# Tuning a minibinder against a Rhodoferax DUF4398 protein

The target is a DUF4398 domain-containing protein from Rhodoferax.

Target sequence: MTFKILTGLILTLAQLAATAQTAEPSAQVLDVGAERARITQERAASEVTYAASERVCYSRFAVSDCLSDARKVKRQTTDELRRQELVLNDLERQAKAVEALKRIEANIAAQQEQLEKSAAPETRP

Starting binder sequence: GSSPGSLKLFRFSFRHRGRRVTEYVNVDALWAPRPFIRRAIRILERIRRLARGSMTPQMRRESRKFYRVFRRALRRANQ

The two are predicted to dock like this:
Amino acid sequence: MTFKILTGLILTLAQLAATAQTAEPSAQVLDVGAERARITQERAASEVTYAASERVCYSRFAVSDCLSDARKVKRQTTDELRRQELVLNDLERQAKAVEALKRIEANIAAQQEQLEKSAAPETRP
Amino acid sequence: GSSPGSLKLFRFSFRHRGRRVTEYVNVDALWAPRPFIRRAIRILERIRRLARGSMTPQMRRESRKFYRVFRRALRRANQ
């Protein structure tokens, strides 16, 4: 019983780590709100990772170089997350533009139909 | 329902030149005017090019399905 429980816990932890760290390559259907929440969570995780790296660096001989490398890694992560946010913002603007265009097209079609009905003799029940 | 605040995305995550790259396809573009359909197709072509060395069978299958669906939507929009 204990061995099976430990094996199950290890597999669960590996799945969580794989989801967070090795969830590539992947393809998923997502809601934009859920995607923004993921970006916020990953941004917070990068702060925790940097803080841990900073502590390790102060116990090393070449502290300055260690800190510089840790900052570069954090910057690379946060720059990618910002790029993803900008893409999401653009997609939301695109969706609003599409909805506005559809509304305009529908109004034009409705107006044309109204004019045709007004110009035609009434012969329908 | 599909409100503007709950836009449906298909996310592709892969490695390119040792870095994690994320690309998005707007699923609602299937019902959008032609320029937006073409944009989605270009993103899918970009994914195929950039993810060549790291594309799983599942990701290849999904990207091909989306590519066919968006190409069909483009043909309908061209009528």

Every structure and every shift in binding described here is a prediction, not a measurement.

## The binder's first strand

Round 1 makes the mutation R11→H in the binder, and the variant is predicted to bind worse. R11 hydrogen-bonds to the target's Q28, rests against L30 and forms a salt bridge with E35, although it also sits near the positively charged R38. The histidine variant cannot be placed reliably on the target. Histidine is shorter and mostly neutral, so it probably gives up the salt bridge. The starting sequence remains the working design, the one each new mutation is made on and compared with.

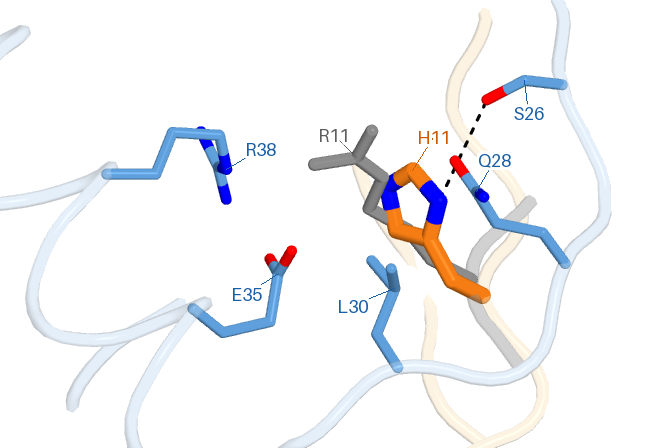
R11→H near target residues Q28, L30, E35 and R38, with the old side chain in gray, the new one in orange and the target's residues in blue. Only one of the repeated predictions is pictured each time, with dashes for its possible hydrogen bonds; a bond that most other predictions lack is treated as absent in the text.

Round 2 tries R11→D, and predicted binding drops sharply. Again the model settles on no trustworthy arrangement. Aspartate would put a negative charge near the target's E35, likely turning an attraction into a repulsion, and nearby R38 does not appear to compensate. R11 stays.

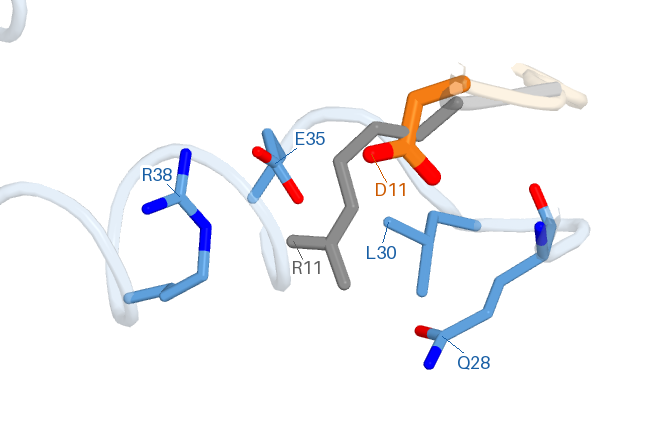
R11→D laid onto the working design's pose, beside target residues Q28, L30, E35 and R38.

In round 3, with L9→Y, the modelled complex seems more loosely bound. The binder's L9 makes a hydrophobic contact with L91 on a target helix. The variant's position is uncertain, but a larger ring with a polar tip may fit poorly where the two leucines meet. L9 is retained.

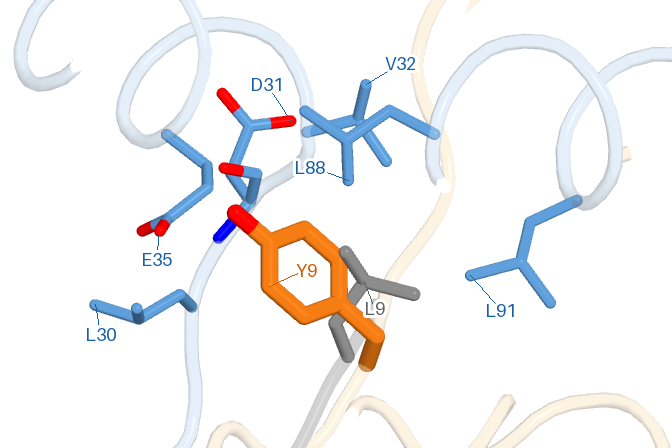
L9→Y laid onto the working design's pose, among target residues L30, V32, E35, L88 and L91.

Round 4 brings F10→L, and this variant's predicted grip on the target is far tighter than before. Both side chains lie against A27 and Q28 on the target's strand. Elsewhere, the binder's L7 gains a contact with target E92 and its F66 with target V29, while its R19 leaves target Q76 and its Y24 leaves target L91. The smaller leucine may let the two proteins settle together more comfortably, though the local contacts alone do not explain so large a gain. L10 joins the working design.

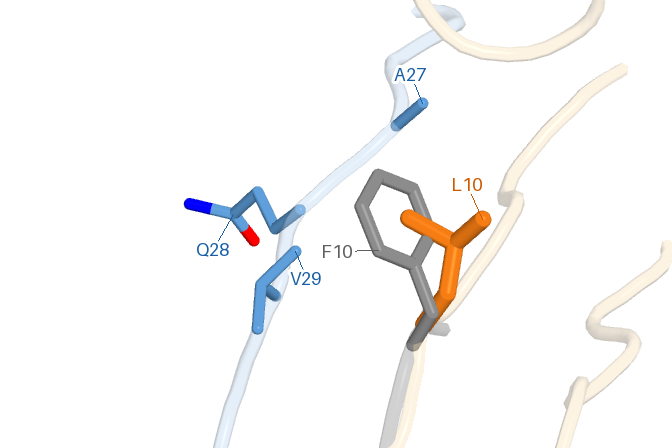
F10→L beside target residues A27, Q28 and V29.

The S13→T change in round 5 seems to do next to nothing for predicted binding. Either residue makes the same backbone-to-backbone hydrogen bond with the target's S26, a link that needs no particular side chain. The binder's R11 picks up some extra contact with target E35, to no clear benefit, and the mutation is not kept.

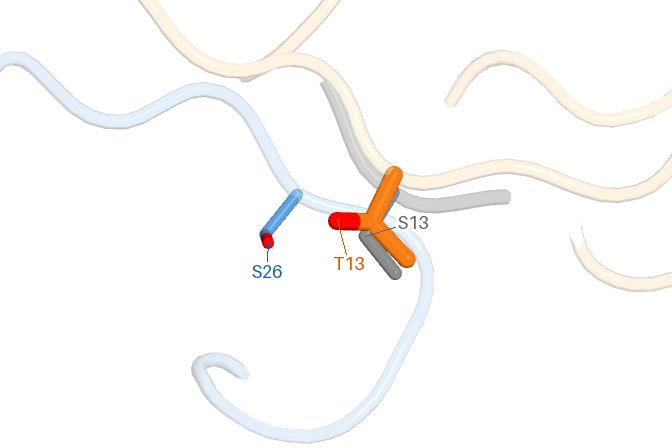
S13→T next to the target's S26.

Round 6 tests L10→V, which is computed to bind worse. Valine still touches the target's A27 but no longer reaches Q28. The binder also loses the backbone bond from S13 to target S26, along with contacts from T56 to target P25 and from F66 to target V29. New interactions, including a salt bridge from binder E23 to target R83, do not make up the difference. Valine may be too short to seat this stretch of strand, and L10 stays.

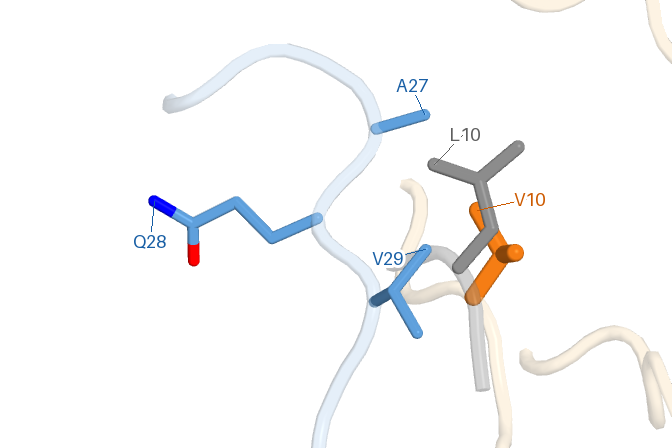
L10→V with target residues A27, Q28 and V29.

## The helices beside the sheet

With R39→V in round 7, predicted binding goes down. R39, on the binder's second helix, only grazes the target's D90 and Q94 in the working design, and valine makes no lasting contact at all. R39 does form a salt bridge with D90 in the starting model, so the loss of a positive charge near that aspartate is a plausible cause. The arginine remains.

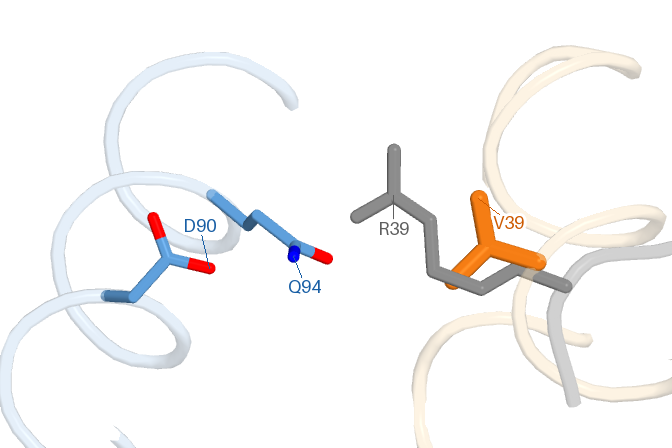
R39→V near target residues D90 and Q94.

Round 8 introduces Q58→G, and the modelled complex seems less firmly held. Q58, on the binder's third helix, hydrogen-bonds to the backbone of the target's A27, and glycine has no side chain to do so. The binder's M59 also slips away from target P25 and S26, and its S13 loses the backbone bond to S26. Binder K8 and P33 gain contacts with target V29 and L101 respectively, but the picture suggests that one end of the target's strand has come loose. Q58 is retained.

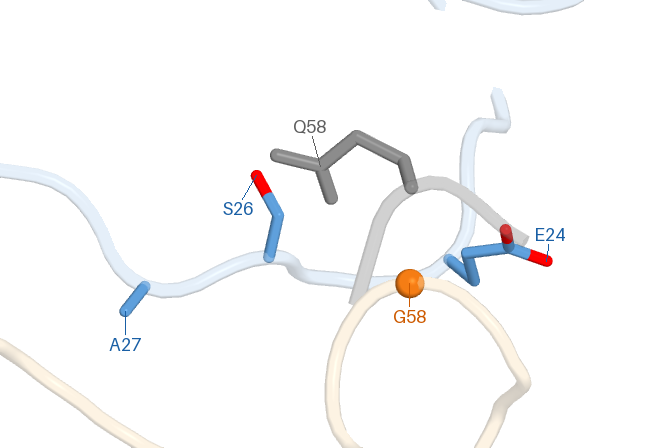
Q58→G beside target residues E24, S26 and A27.

## Around the target's strand

Round 9 makes S13→V, and the variant's grip is predicted to be tighter. The backbone bond to the target's S26 persists, and the only other change is a lost contact between binder L7 and target L91, so the contacts do not explain the gain. Valine generally suits a strand, but so does threonine, which makes little difference here. The working design now carries L10 and V13.

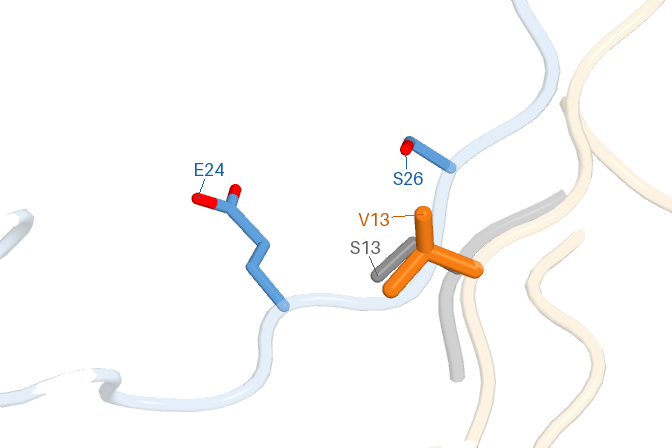
S13→V near target residues E24 and S26.

The T56→I change in round 10 seems to hurt predicted binding badly. T56 sits in a binder loop and just brushes the target's P25, and the isoleucine variant has no dependable docked structure. Such a light contact hardly accounts for the drop. Threonine's hydroxyl may help cap the start of the third helix, which isoleucine cannot do. T56 stays.

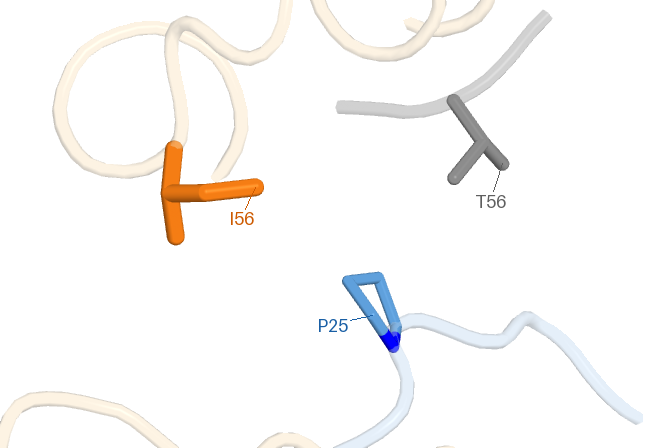
T56→I laid onto the working design's pose, next to the target's P25.

Round 11 tries L10→N, and the variant is expected to bind far worse. Where leucine sits against the target's A27 and Q28, asparagine only skims these and V29. The binder also loses Q58's hydrogen bond to target A27, M59's contact with target P25 and N26's with target L91, despite gains elsewhere such as a salt bridge from its E23 to target R83. Asparagine is close to leucine in size, so polarity is the likely problem. Taken with phenylalanine and valine, this points to a medium-sized hydrophobic side chain, and L10 is kept.

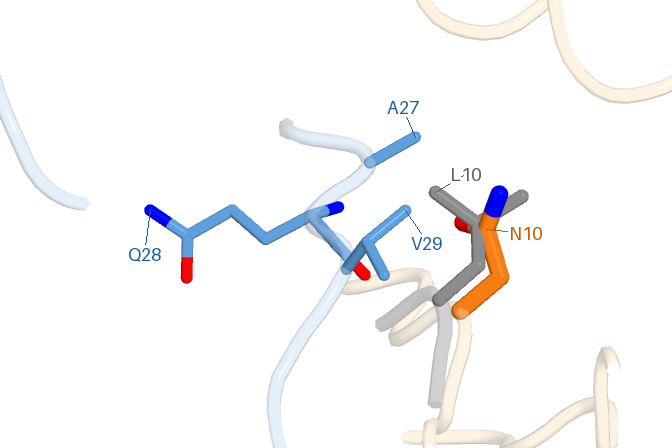
L10→N beside target residues A27, Q28 and V29.

## The third helix and the strand pairing

Round 12 makes V69→R, and computed binding goes up. Neither residue at this spot on the binder's third helix keeps any contact with the target, so the interface offers no direct explanation. An effect on the helix itself or on overall charge is possible. R69 joins L10 and V13 in the working design.

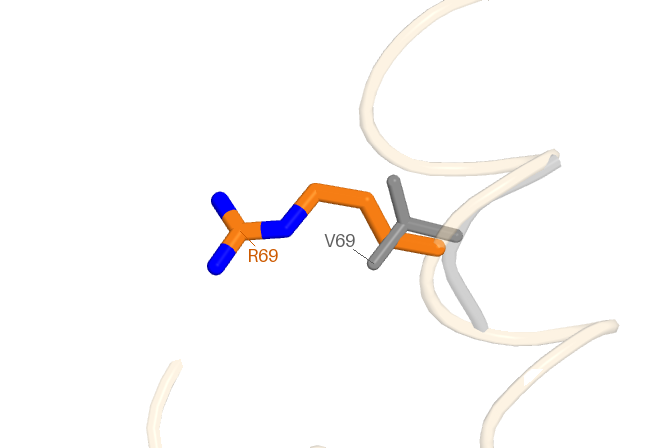
V69→R, with no target residue close enough to be drawn.

With M59→S in round 13, the predicted complex seems much more loosely bound. The binder's M59 lies across the target's P25, S26 and A27, where a loop runs into the strand. The serine variant cannot be positioned with any certainty. A short polar side chain probably cannot cover the surface that the long, flexible methionine does, and M59 remains.

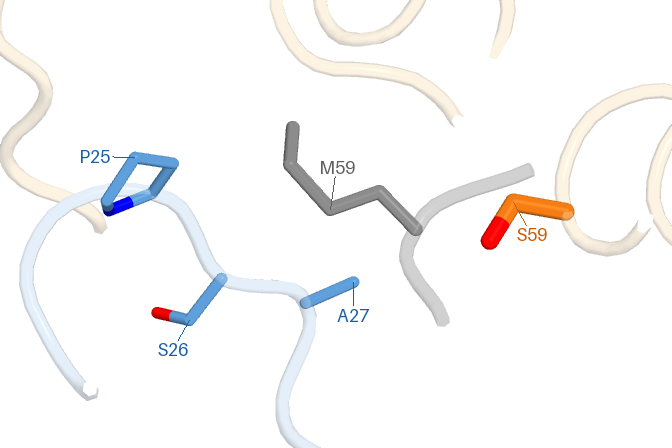
M59→S laid onto the working design's pose, with target residues P25, S26 and A27.

Round 14 tests V13→D, and the modelled grip is about as tight as before. The backbone bond to the target's S26 survives. The binder's R20 gains a contact with target A23, while its R11 loses a hydrogen bond to target Q28. Since aspartate roughly matches valine, neither hydrophobicity nor strand preference neatly explains the results at this position. The working design keeps V13.

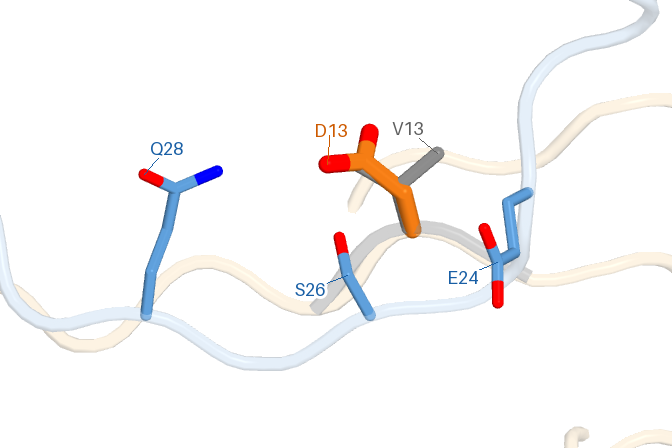
V13→D near target residues E24, S26 and Q28.

## Facing the target's helices

In round 15, the Y24→I change seems to cost a great deal of predicted binding. From the binder's second strand, Y24 hydrogen-bonds to the target's E35 and R38 and nestles against E35, Q84, V87 and L88. Isoleucine keeps only the V87 contact, and binder K8 also stops leaning on target D31. This partly polar, partly greasy site appears to need both tyrosine's broad ring and its hydroxyl, so Y24 stays.

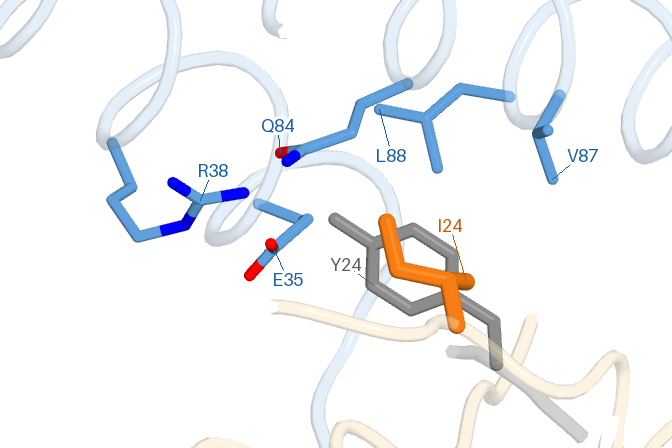
Y24→I among target residues E35, R38, Q84, V87 and L88.

Round 16 makes P33→F, and the variant is predicted to bind far worse. P33, in a binder loop, rests on the target's V98. No reliable complex emerges with phenylalanine. Its ring may be too bulky for the spot, or the loop may depend on proline's rigidity. P33 is retained.

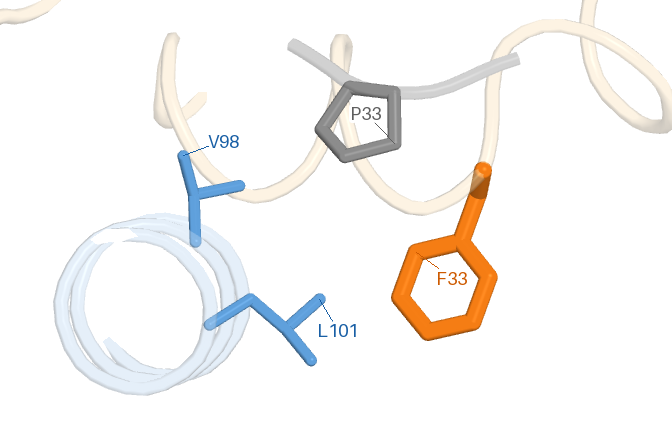
P33→F laid onto the working design's pose, near target residues V98 and L101.

## The whole interface

The best design overall is the one from round 12. It carries F10→L, S13→V and V69→R, and it is predicted to bind far better than the start, with a confidently modelled interface.

Final binder sequence: GSSPGSLKLLRFVFRHRGRRVTEYVNVDALWAPRPFIRRAIRILERIRRLARGSMTPQMRRESRKFYRRFRRALRRANQ

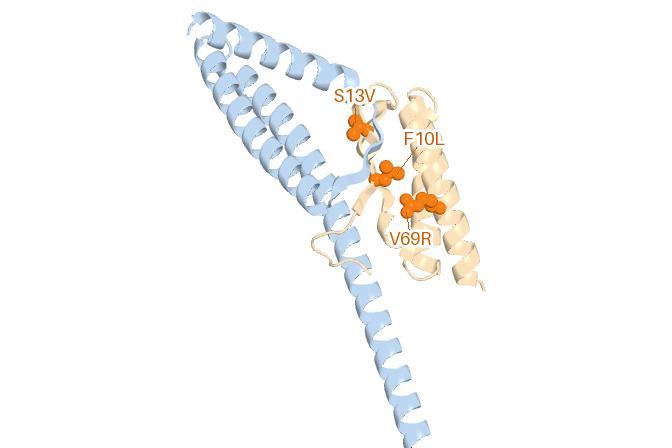
The final complex, with the target in pale blue, the binder in pale orange and the side chains from F10→L, S13→V and V69→R as orange spheres.

The predictions favor a binder that pairs its first strand with the target's, using backbone hydrogen bonds from binder positions 7, 9, 11 and 13 to target V32, L30, Q28 and S26. Along that strand they prefer leucine at 9 and 10, and a long, positive arginine at 11 to reach target E35. Position 13 is more forgiving, with valine and aspartate faring about equally.

Against the target's helices, they favor the binder's Y24 for combined hydrogen bonding and hydrophobic contact, a compact proline at 33 beside target V98, and an arginine at 39 near target D90. Around target P25 to A27, they favor the binder's small polar T56, hydrogen-bonding Q58 and long hydrophobic M59. Arginine at 69 is also preferred to valine, though it has no steady contact with the target.

The changes to avoid in the binder, according to these models, are aromatic rings at 9, 10 or 33, a shorter or polar residue at 10, loss of the positive charge at 11 or 39, isoleucine at 56, and trimming the side chains at 24, 58 or 59.